# Editing a nanobody against dihydroneopterin aldolase

The target is dihydroneopterin aldolase from Bacteria division TA06.

Target sequence: MTDRLTLRGMVCYARVGLDAPERTWRQPVTIDLDIGLDLSPAGVRDAPSESIDYRVVQRRVEEIVGGSEFQLMEALAETVARSLLKEFDLHDVVVRVGKPWAARECGLDGVEVEVRRRRADVG

Starting nanobody, numbered sequentially like the target: QVQLVESGGGLVQAGGSLRLSCAASGITVSTNSMAWYRQDPGKQRALVARITIEGNTIYDDSVKGRFTISRDNAKNTVHLQMNSLKPEDTAVYYCNAESLKSMRQYWGQGTQVTVSS

Predicted structure:
Amino acid sequence: MTDRLTLRGMVCYARVGLDAPERTWRQPVTIDLDIGLDLSPAGVRDAPSESIDYRVVQRRVEEIVGGSEFQLMEALAETVARSLLKEFDLHDVVVRVGKPWAARECGLDGVEVEVRRRRADVG
Amino acid sequence: QVQLVESGGGLVQAGGSLRLSCAASGITVSTNSMAWYRQDPGKQRALVARITIEGNTIYDDSVKGRFTISRDNAKNTVHLQMNSLKPEDTAVYYCNAESLKSMRQYWGQGTQVTVSS
């Protein structure tokens, strides 16, 4: 069992879509993260210097999302998951990517993809 | 222990230039996000410039075209070249590192930049 750090409701701006013109501009997507790591060092000591700063994770996700183009939400979610597992000392991650604004144009409340990856899955 | 040591601040006339340096130890500047922040009295620190691990740069709008962030991987040092300085650039400037592996931020002691009219 692994402790969890959860970031919910990140709004990032991504070039994502099947059509090339759709990828020429950035659209808002929502990103939720649920990451597995050991929180006990900070919790046991109640020491701010041992604390994990979730803003480091948030900012890095924004950079990853903004740095590439994607055709599929699945590819965006996969890229975020793999990058986090390679760059951060995490046991696993769940990444959920949504397009609530674009989904409303199609009469839906939301469309989301969710990927779950462990460090072993990335190799 | 991570240490960030700023240098290069000082007093300069408007229109002049300064080069700030941040020497890092305990953290590698090429594999972590590095930034310069400024702080005005009574305010929170504000981002001036950031360089990502890919080498992409991000600037506050007020300094675009005048300031350049860079890193020297061999010396493990980050720089802020400050050109065309204005009195409103006066502030304490802090070096910042975001360690991806530890998910922590580290800060230097700050260096004063003062731009006179």

All structures and binding outcomes here are computed predictions, not measurements.

## Candidate 1

Problem: True or false: E54Y with M103R strengthens predicted binding over the starting design, the first incumbent.

Solution: False; predicted binding gets far weaker. In the incumbent, CDR2's Glu54 forms a salt bridge with target Arg60, while CDR3's Met103 nestles among target Leu37, Ile52, Val57, Phe88 and Leu90. The candidate has no reliable pose. Losing the bridge or pushing a charge into that hydrophobic pocket could each be responsible.

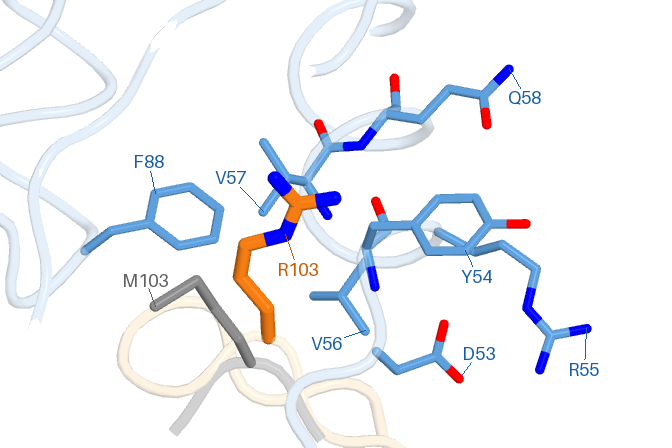
M103R overlaid on the incumbent's pose near target Asp53, Val57 and Phe88, with the old side chain gray, the new one orange and target residues blue. Throughout, dashed lines are the polar contacts of just the one model drawn; the text follows the consensus of the predictions, so the two can differ.

## Candidate 2

Problem: Choose one label for the predicted effect of S99D: beneficial, detrimental or neutral.

Solution: Detrimental, and strongly so. Ser99 in CDR3 only grazes target Val56, yet with aspartate there the binder cannot be placed with confidence. So faint a contact does not explain the result; the loop may tolerate a charge here poorly.

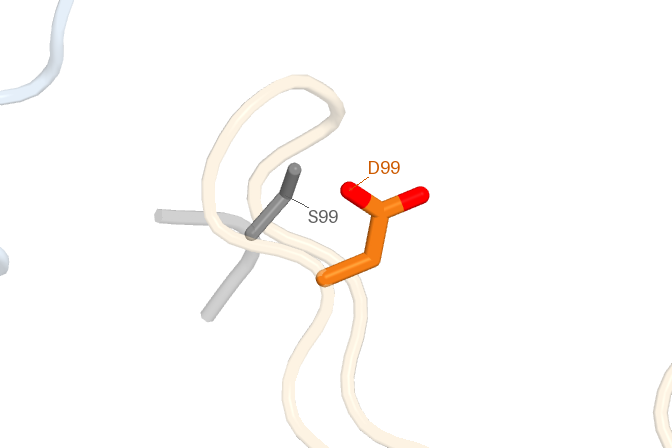
S99D, with no target residue close enough to be drawn.

## Candidate 3

Problem: How do E98L and Q105G together change predicted affinity?

Solution: They probably lower it sharply. In CDR3, Glu98 lies against target Val56 and pairs with target Arg59, and Gln105 hydrogen-bonds to target Asp53. Leucine has no charge and glycine no side chain, so neither polar link can survive, which may be why no dependable pose emerges.

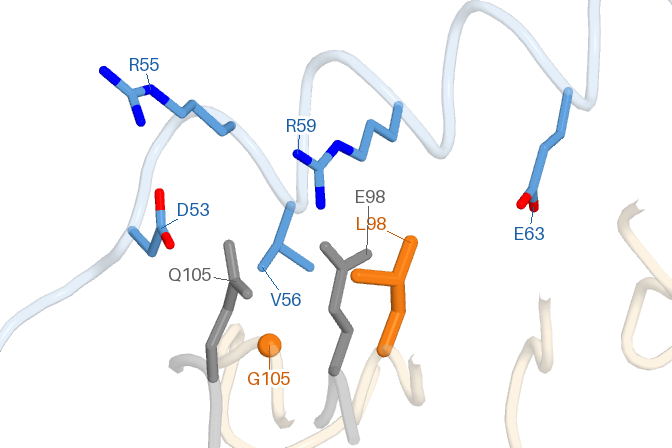
E98L and Q105G beside target Asp53, Val56 and Arg59.

## Candidate 4

Problem: Which is predicted to bind more tightly, the E98Y candidate or the incumbent?

Solution: The incumbent, by a wide margin. Tyrosine cannot reproduce Glu98's salt bridge with target Arg59, and the candidate's placement becomes uncertain. This lone edit suggests that the position needs a negative charge, has little room for a ring, or both.

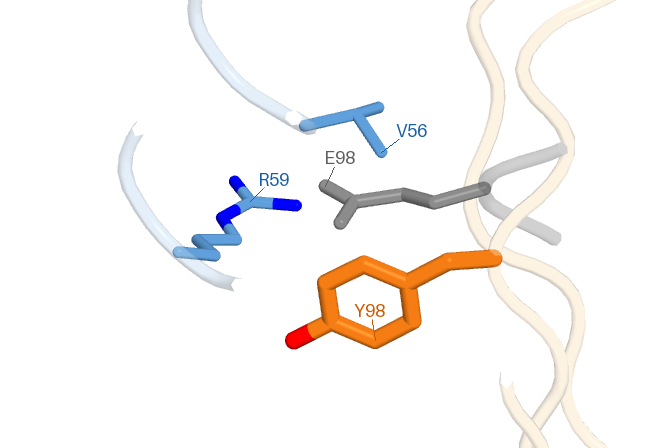
E98Y beside target Val56 and Arg59.

## Candidate 5

Problem: Imagine a binder differing from the incumbent only by E98D and S102V. How would its predicted affinity compare?

Solution: It would be much higher, and this candidate becomes the incumbent. Asp98 keeps the Val56 contact and the Arg59 salt bridge on the target, though it no longer packs along Arg59. CDR3's Val102, like the serine before it, only brushes target Ile52.

Elsewhere, binder Ser33 gains a hydrogen bond to target Glu63, and binder Ile53 reaches target Glu87. Binder Arg50 stops pressing on the like-charged target Arg59, while binder Arg104 loses its salt bridge to target Glu50. The binder may be seated better overall, but neither edit can be credited alone.

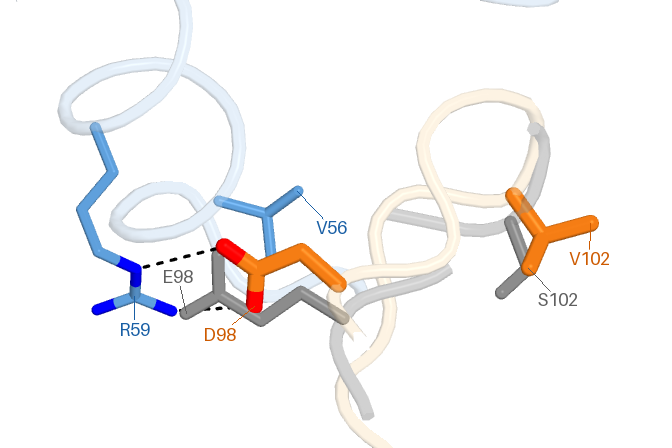
E98D and S102V, with target Val56 and Arg59.

## Candidate 6

Problem: Does D98F with K101R make the binder less effective in the prediction?

Solution: Yes, far less effective, with no trustworthy pose. Phenylalanine removes the charge that Asp98 offers target Arg59. CDR3's Lys101 forms a backbone hydrogen bond with target Asp89, which arginine could in principle keep. Position 98 is the likelier culprit, given E98Y.

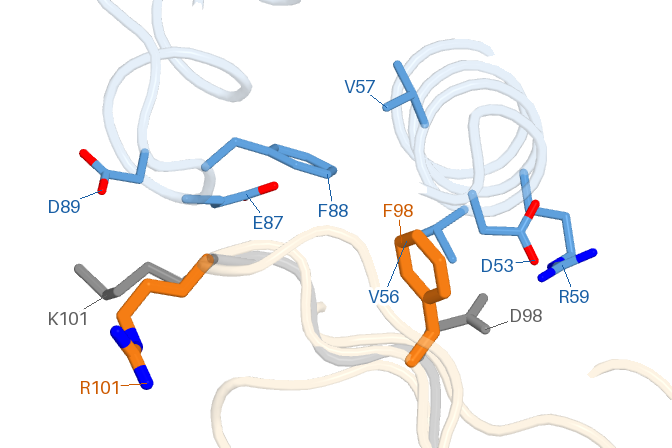
D98F and K101R overlaid on the incumbent's pose near target Val56, Arg59 and Asp89.

## Candidate 7

Problem: True or false: R50K strengthens predicted binding.

Solution: True; predicted binding improves, and R50K joins the incumbent. Arg50 in CDR2 sits near target Arg59, positive beside positive. Lys50 instead lies against target Glu63 and forms a salt bridge with it. That pairing plausibly outweighs the new closeness of binder Asp98 to the same glutamate.

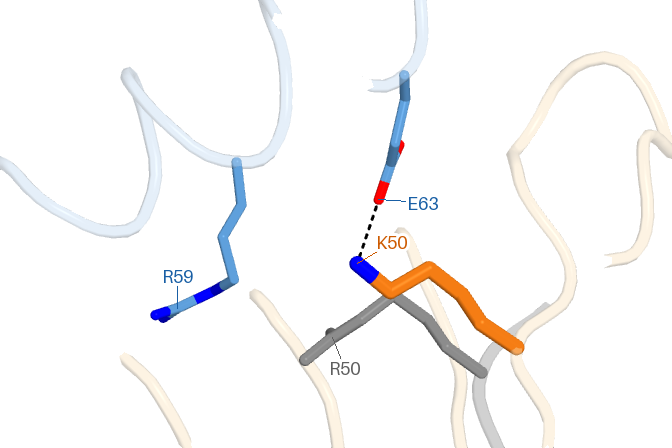
R50K beside target Arg59 and Glu63.

## Candidate 8

Problem: Is K50N with E54D predicted to be beneficial, detrimental or neutral?

Solution: Heavily detrimental. Neutral asparagine gives up Lys50's salt bridge to target Glu63. Aspartate keeps Glu54's charge but may fall short of target Arg60. No convincing pose remains to show which matters more.

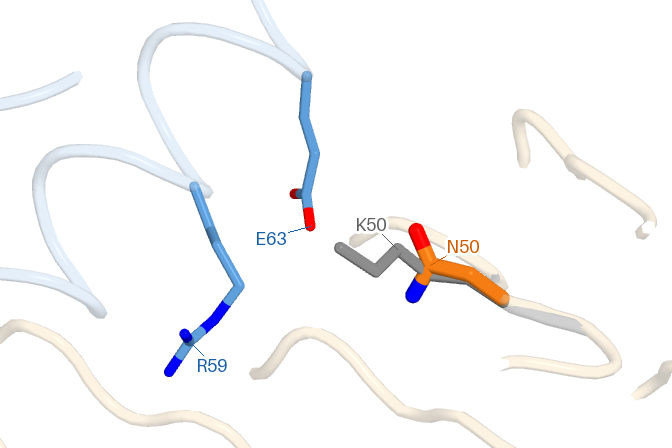
K50N overlaid on the incumbent's pose near target Arg59 and Glu63.

## Candidate 9

Problem: How do S99A and Q105I together change predicted affinity?

Solution: They probably raise it, and both are carried forward. In the incumbent, Gln105 only skims target Asp53, Val56 and Arg59, whereas Ile105 packs against Asp53 and Val56. Ala99, like serine, hardly meets target Val56. Added nonpolar contact at 105 is a reasonable explanation, although the edits are not tested separately.

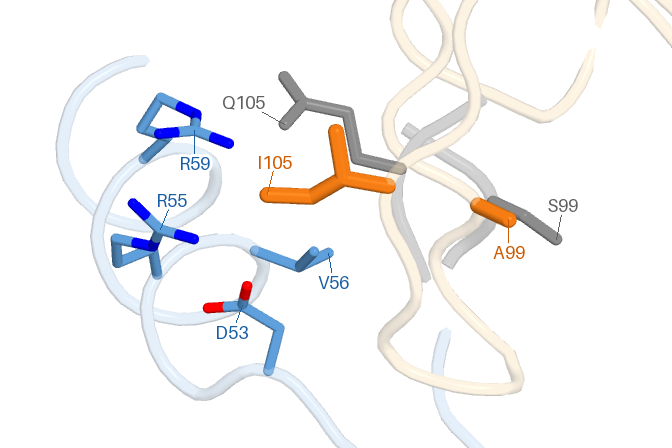
Q105I and S99A near target Asp53, Val56 and Arg59.

## Candidate 10

Problem: Which is predicted to bind more tightly, the incumbent or a candidate with T52S and M103Q?

Solution: The incumbent, by far. Serine lacks the methyl group of CDR2's Thr52, which rests on target Glu63. Glutamine approaches Met103 in length but brings a polar amide to target Leu37, Ile52, Val57 and Phe88. Burying that amide is probably costly, though either edit could contribute to the unresolved pose.

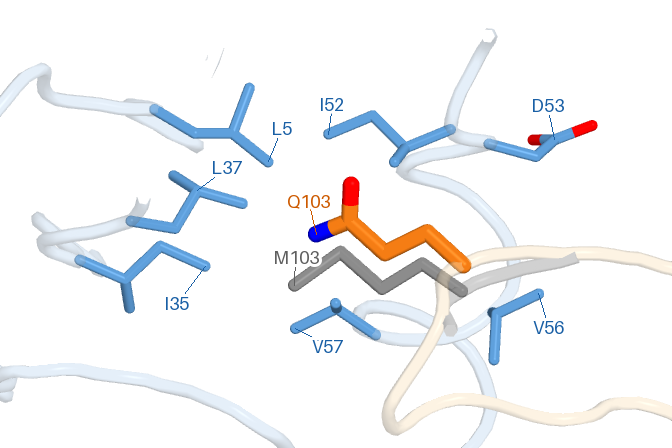
M103Q overlaid on the incumbent's pose near target Leu37, Ile52 and Val57.

## Candidate 11

Problem: Imagine the incumbent with only L100G and K101Y added. How would its predicted affinity compare?

Solution: It would be much lower. CDR3's Leu100 covers target Arg60, Glu87 and Phe88, and Lys101 now leans on target Asp89. Glycine strips away the leucine's packing and may loosen the loop, while tyrosine removes a positive charge beside an acid. Either could account for the lack of a credible pose.

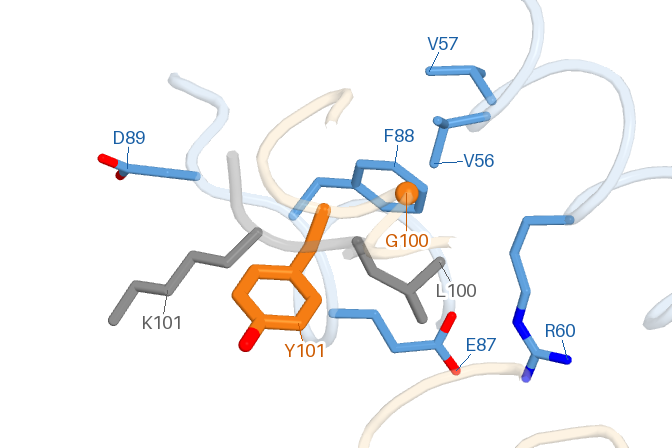
K101Y and L100G overlaid on the incumbent's pose near target Arg60, Glu87, Phe88 and Asp89.

## Candidate 12

Problem: Does R104Y make the binder less effective in the prediction?

Solution: Yes, far less effective. Arg104 in CDR3 hydrogen-bonds to the backbone of target Ser49 and Ser51. Its long, flexible, donor-rich side chain suits backbone carbonyls. A stiff tyrosine probably cannot make the same links, and the candidate finds no secure placement.

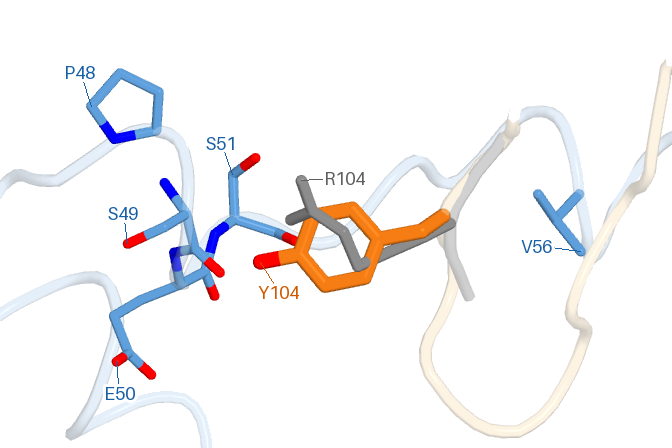
R104Y overlaid on the incumbent's pose near target Ser49, Glu50 and Ser51.

## Candidate 13

Problem: True or false: M103L strengthens predicted binding.

Solution: False; predicted binding gets much weaker. Leu103 retains methionine's contacts with target Ile52, Val57 and Phe88 and its backbone hydrogen bond to target Asp53, but meets Val56 instead of Leu37. Binder Lys50 also stops packing against target Glu63, and binder Asp98 is no longer near that acid. Hydrophobicity alone seems insufficient: the pocket apparently prefers methionine's unbranched reach.

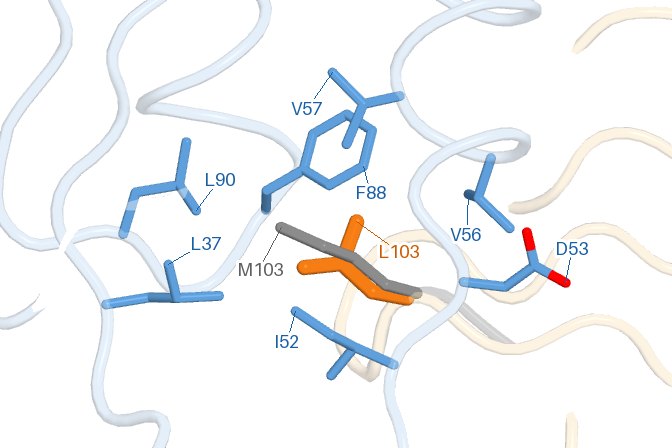
M103L among target Leu37, Ile52, Val56, Val57 and Phe88.

## Candidate 14

Problem: Choose one label for the predicted effect of D98P with K101G: beneficial, detrimental or neutral.

Solution: Severely detrimental. The edits remove Asp98's salt bridge to target Arg59 and Lys101's side-chain contact with target Asp89. Proline restricts the backbone and glycine frees it, so CDR3 may also change shape. The pose is too uncertain to separate these effects.

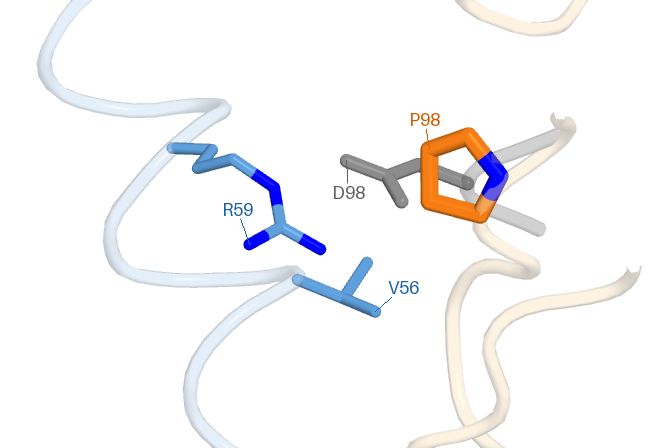
D98P overlaid on the incumbent's pose near target Val56 and Arg59.

## Candidate 15

Problem: How does S33Y change predicted affinity?

Solution: It probably lowers it greatly. Ser33 in CDR1 hydrogen-bonds to target Glu63, while the tyrosine candidate yields no reliable complex. Tyrosine also has a hydroxyl, but carries it on a large ring that likely crowds the target helix.

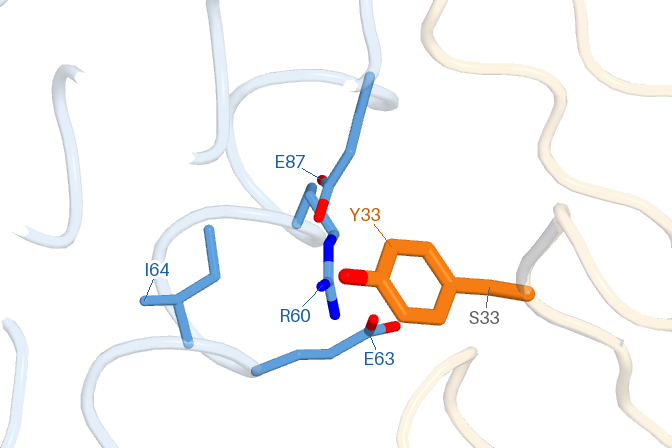
S33Y overlaid on the incumbent's pose near target Arg60, Glu63, Ile64 and Glu87.

## Candidate 16

Problem: Which is predicted to bind more tightly, a candidate with N56S and D98E or the incumbent?

Solution: The incumbent, by a large margin. CDR2's Asn56 lightly touches target Gly67, whereas Ser56 makes no lasting contact. Glu98 keeps the Val56 contact and Arg59 salt bridge and packs along Arg59 again, but target Glu63 loses its hydrogen bond from binder Ser33 and its packing with binder Lys50. This partly reverses candidate 5, suggesting that the longer acid shifts the binder away from Glu63, though N56S may contribute.

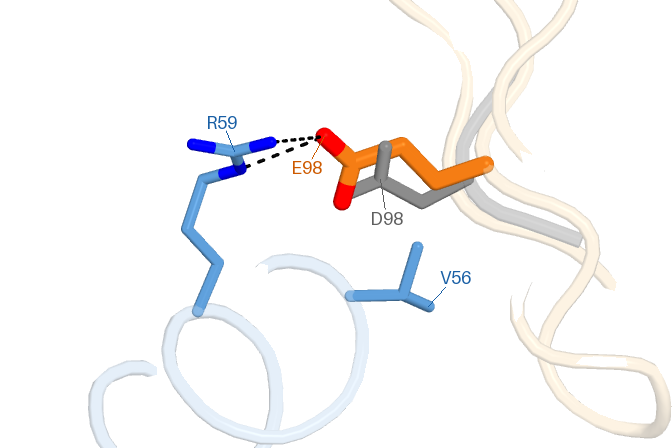
D98E beside target Val56 and Arg59.

## The resulting design

Candidate 9 is the best overall, carrying R50K, E98D, S99A, S102V and Q105I. It is predicted to bind far better than the start, with a confidently modelled interface.

Final sequence: QVQLVESGGGLVQAGGSLRLSCAASGITVSTNSMAWYRQDPGKQRALVAKITIEGNTIYDDSVKGRFTISRDNAKNTVHLQMNSLKPEDTAVYYCNADALKVMRIYWGQGTQVTVSS

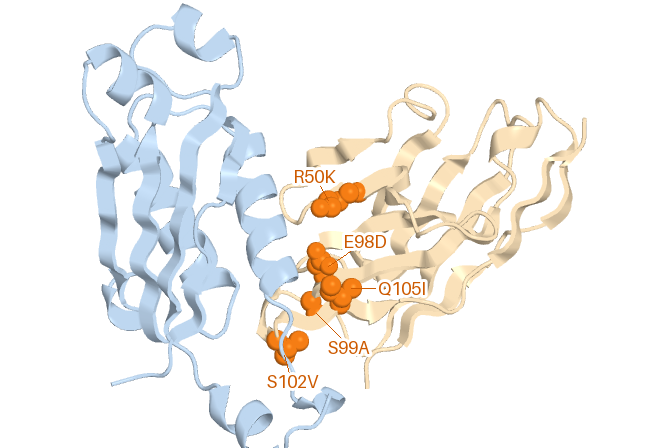
The final complex, with the target pale blue, the binder pale orange and side chains that differ from the start as orange spheres.

## What this target wants

The predictions favor a hydrophobic core supplied by CDR3. Binder Met103 fills the pocket of target Leu37, Ile52, Val57 and Phe88, where even leucine falls short. Binder Leu100 lies against target Arg60, Glu87 and Phe88, and binder Ile105 against target Asp53 and Val56.

They also favor matching the charges on the target's helix: an acid at binder 98, apparently best aspartate, for Arg59; glutamate at 54 for Arg60; and lysine at 50 with a small hydrogen-bonding serine at 33 for Glu63. Binder Thr52 and Ile53 add packing there, while binder Arg104 holds the target backbone at Ser49 and Ser51.

The predictions argue against aromatic replacements at binder 33, 98 and 104, and against aspartate at 99. Uncharged residues at 98, polar residues at 103 and glycines at the CDR3 contacts also look risky, though that evidence comes mostly from paired edits.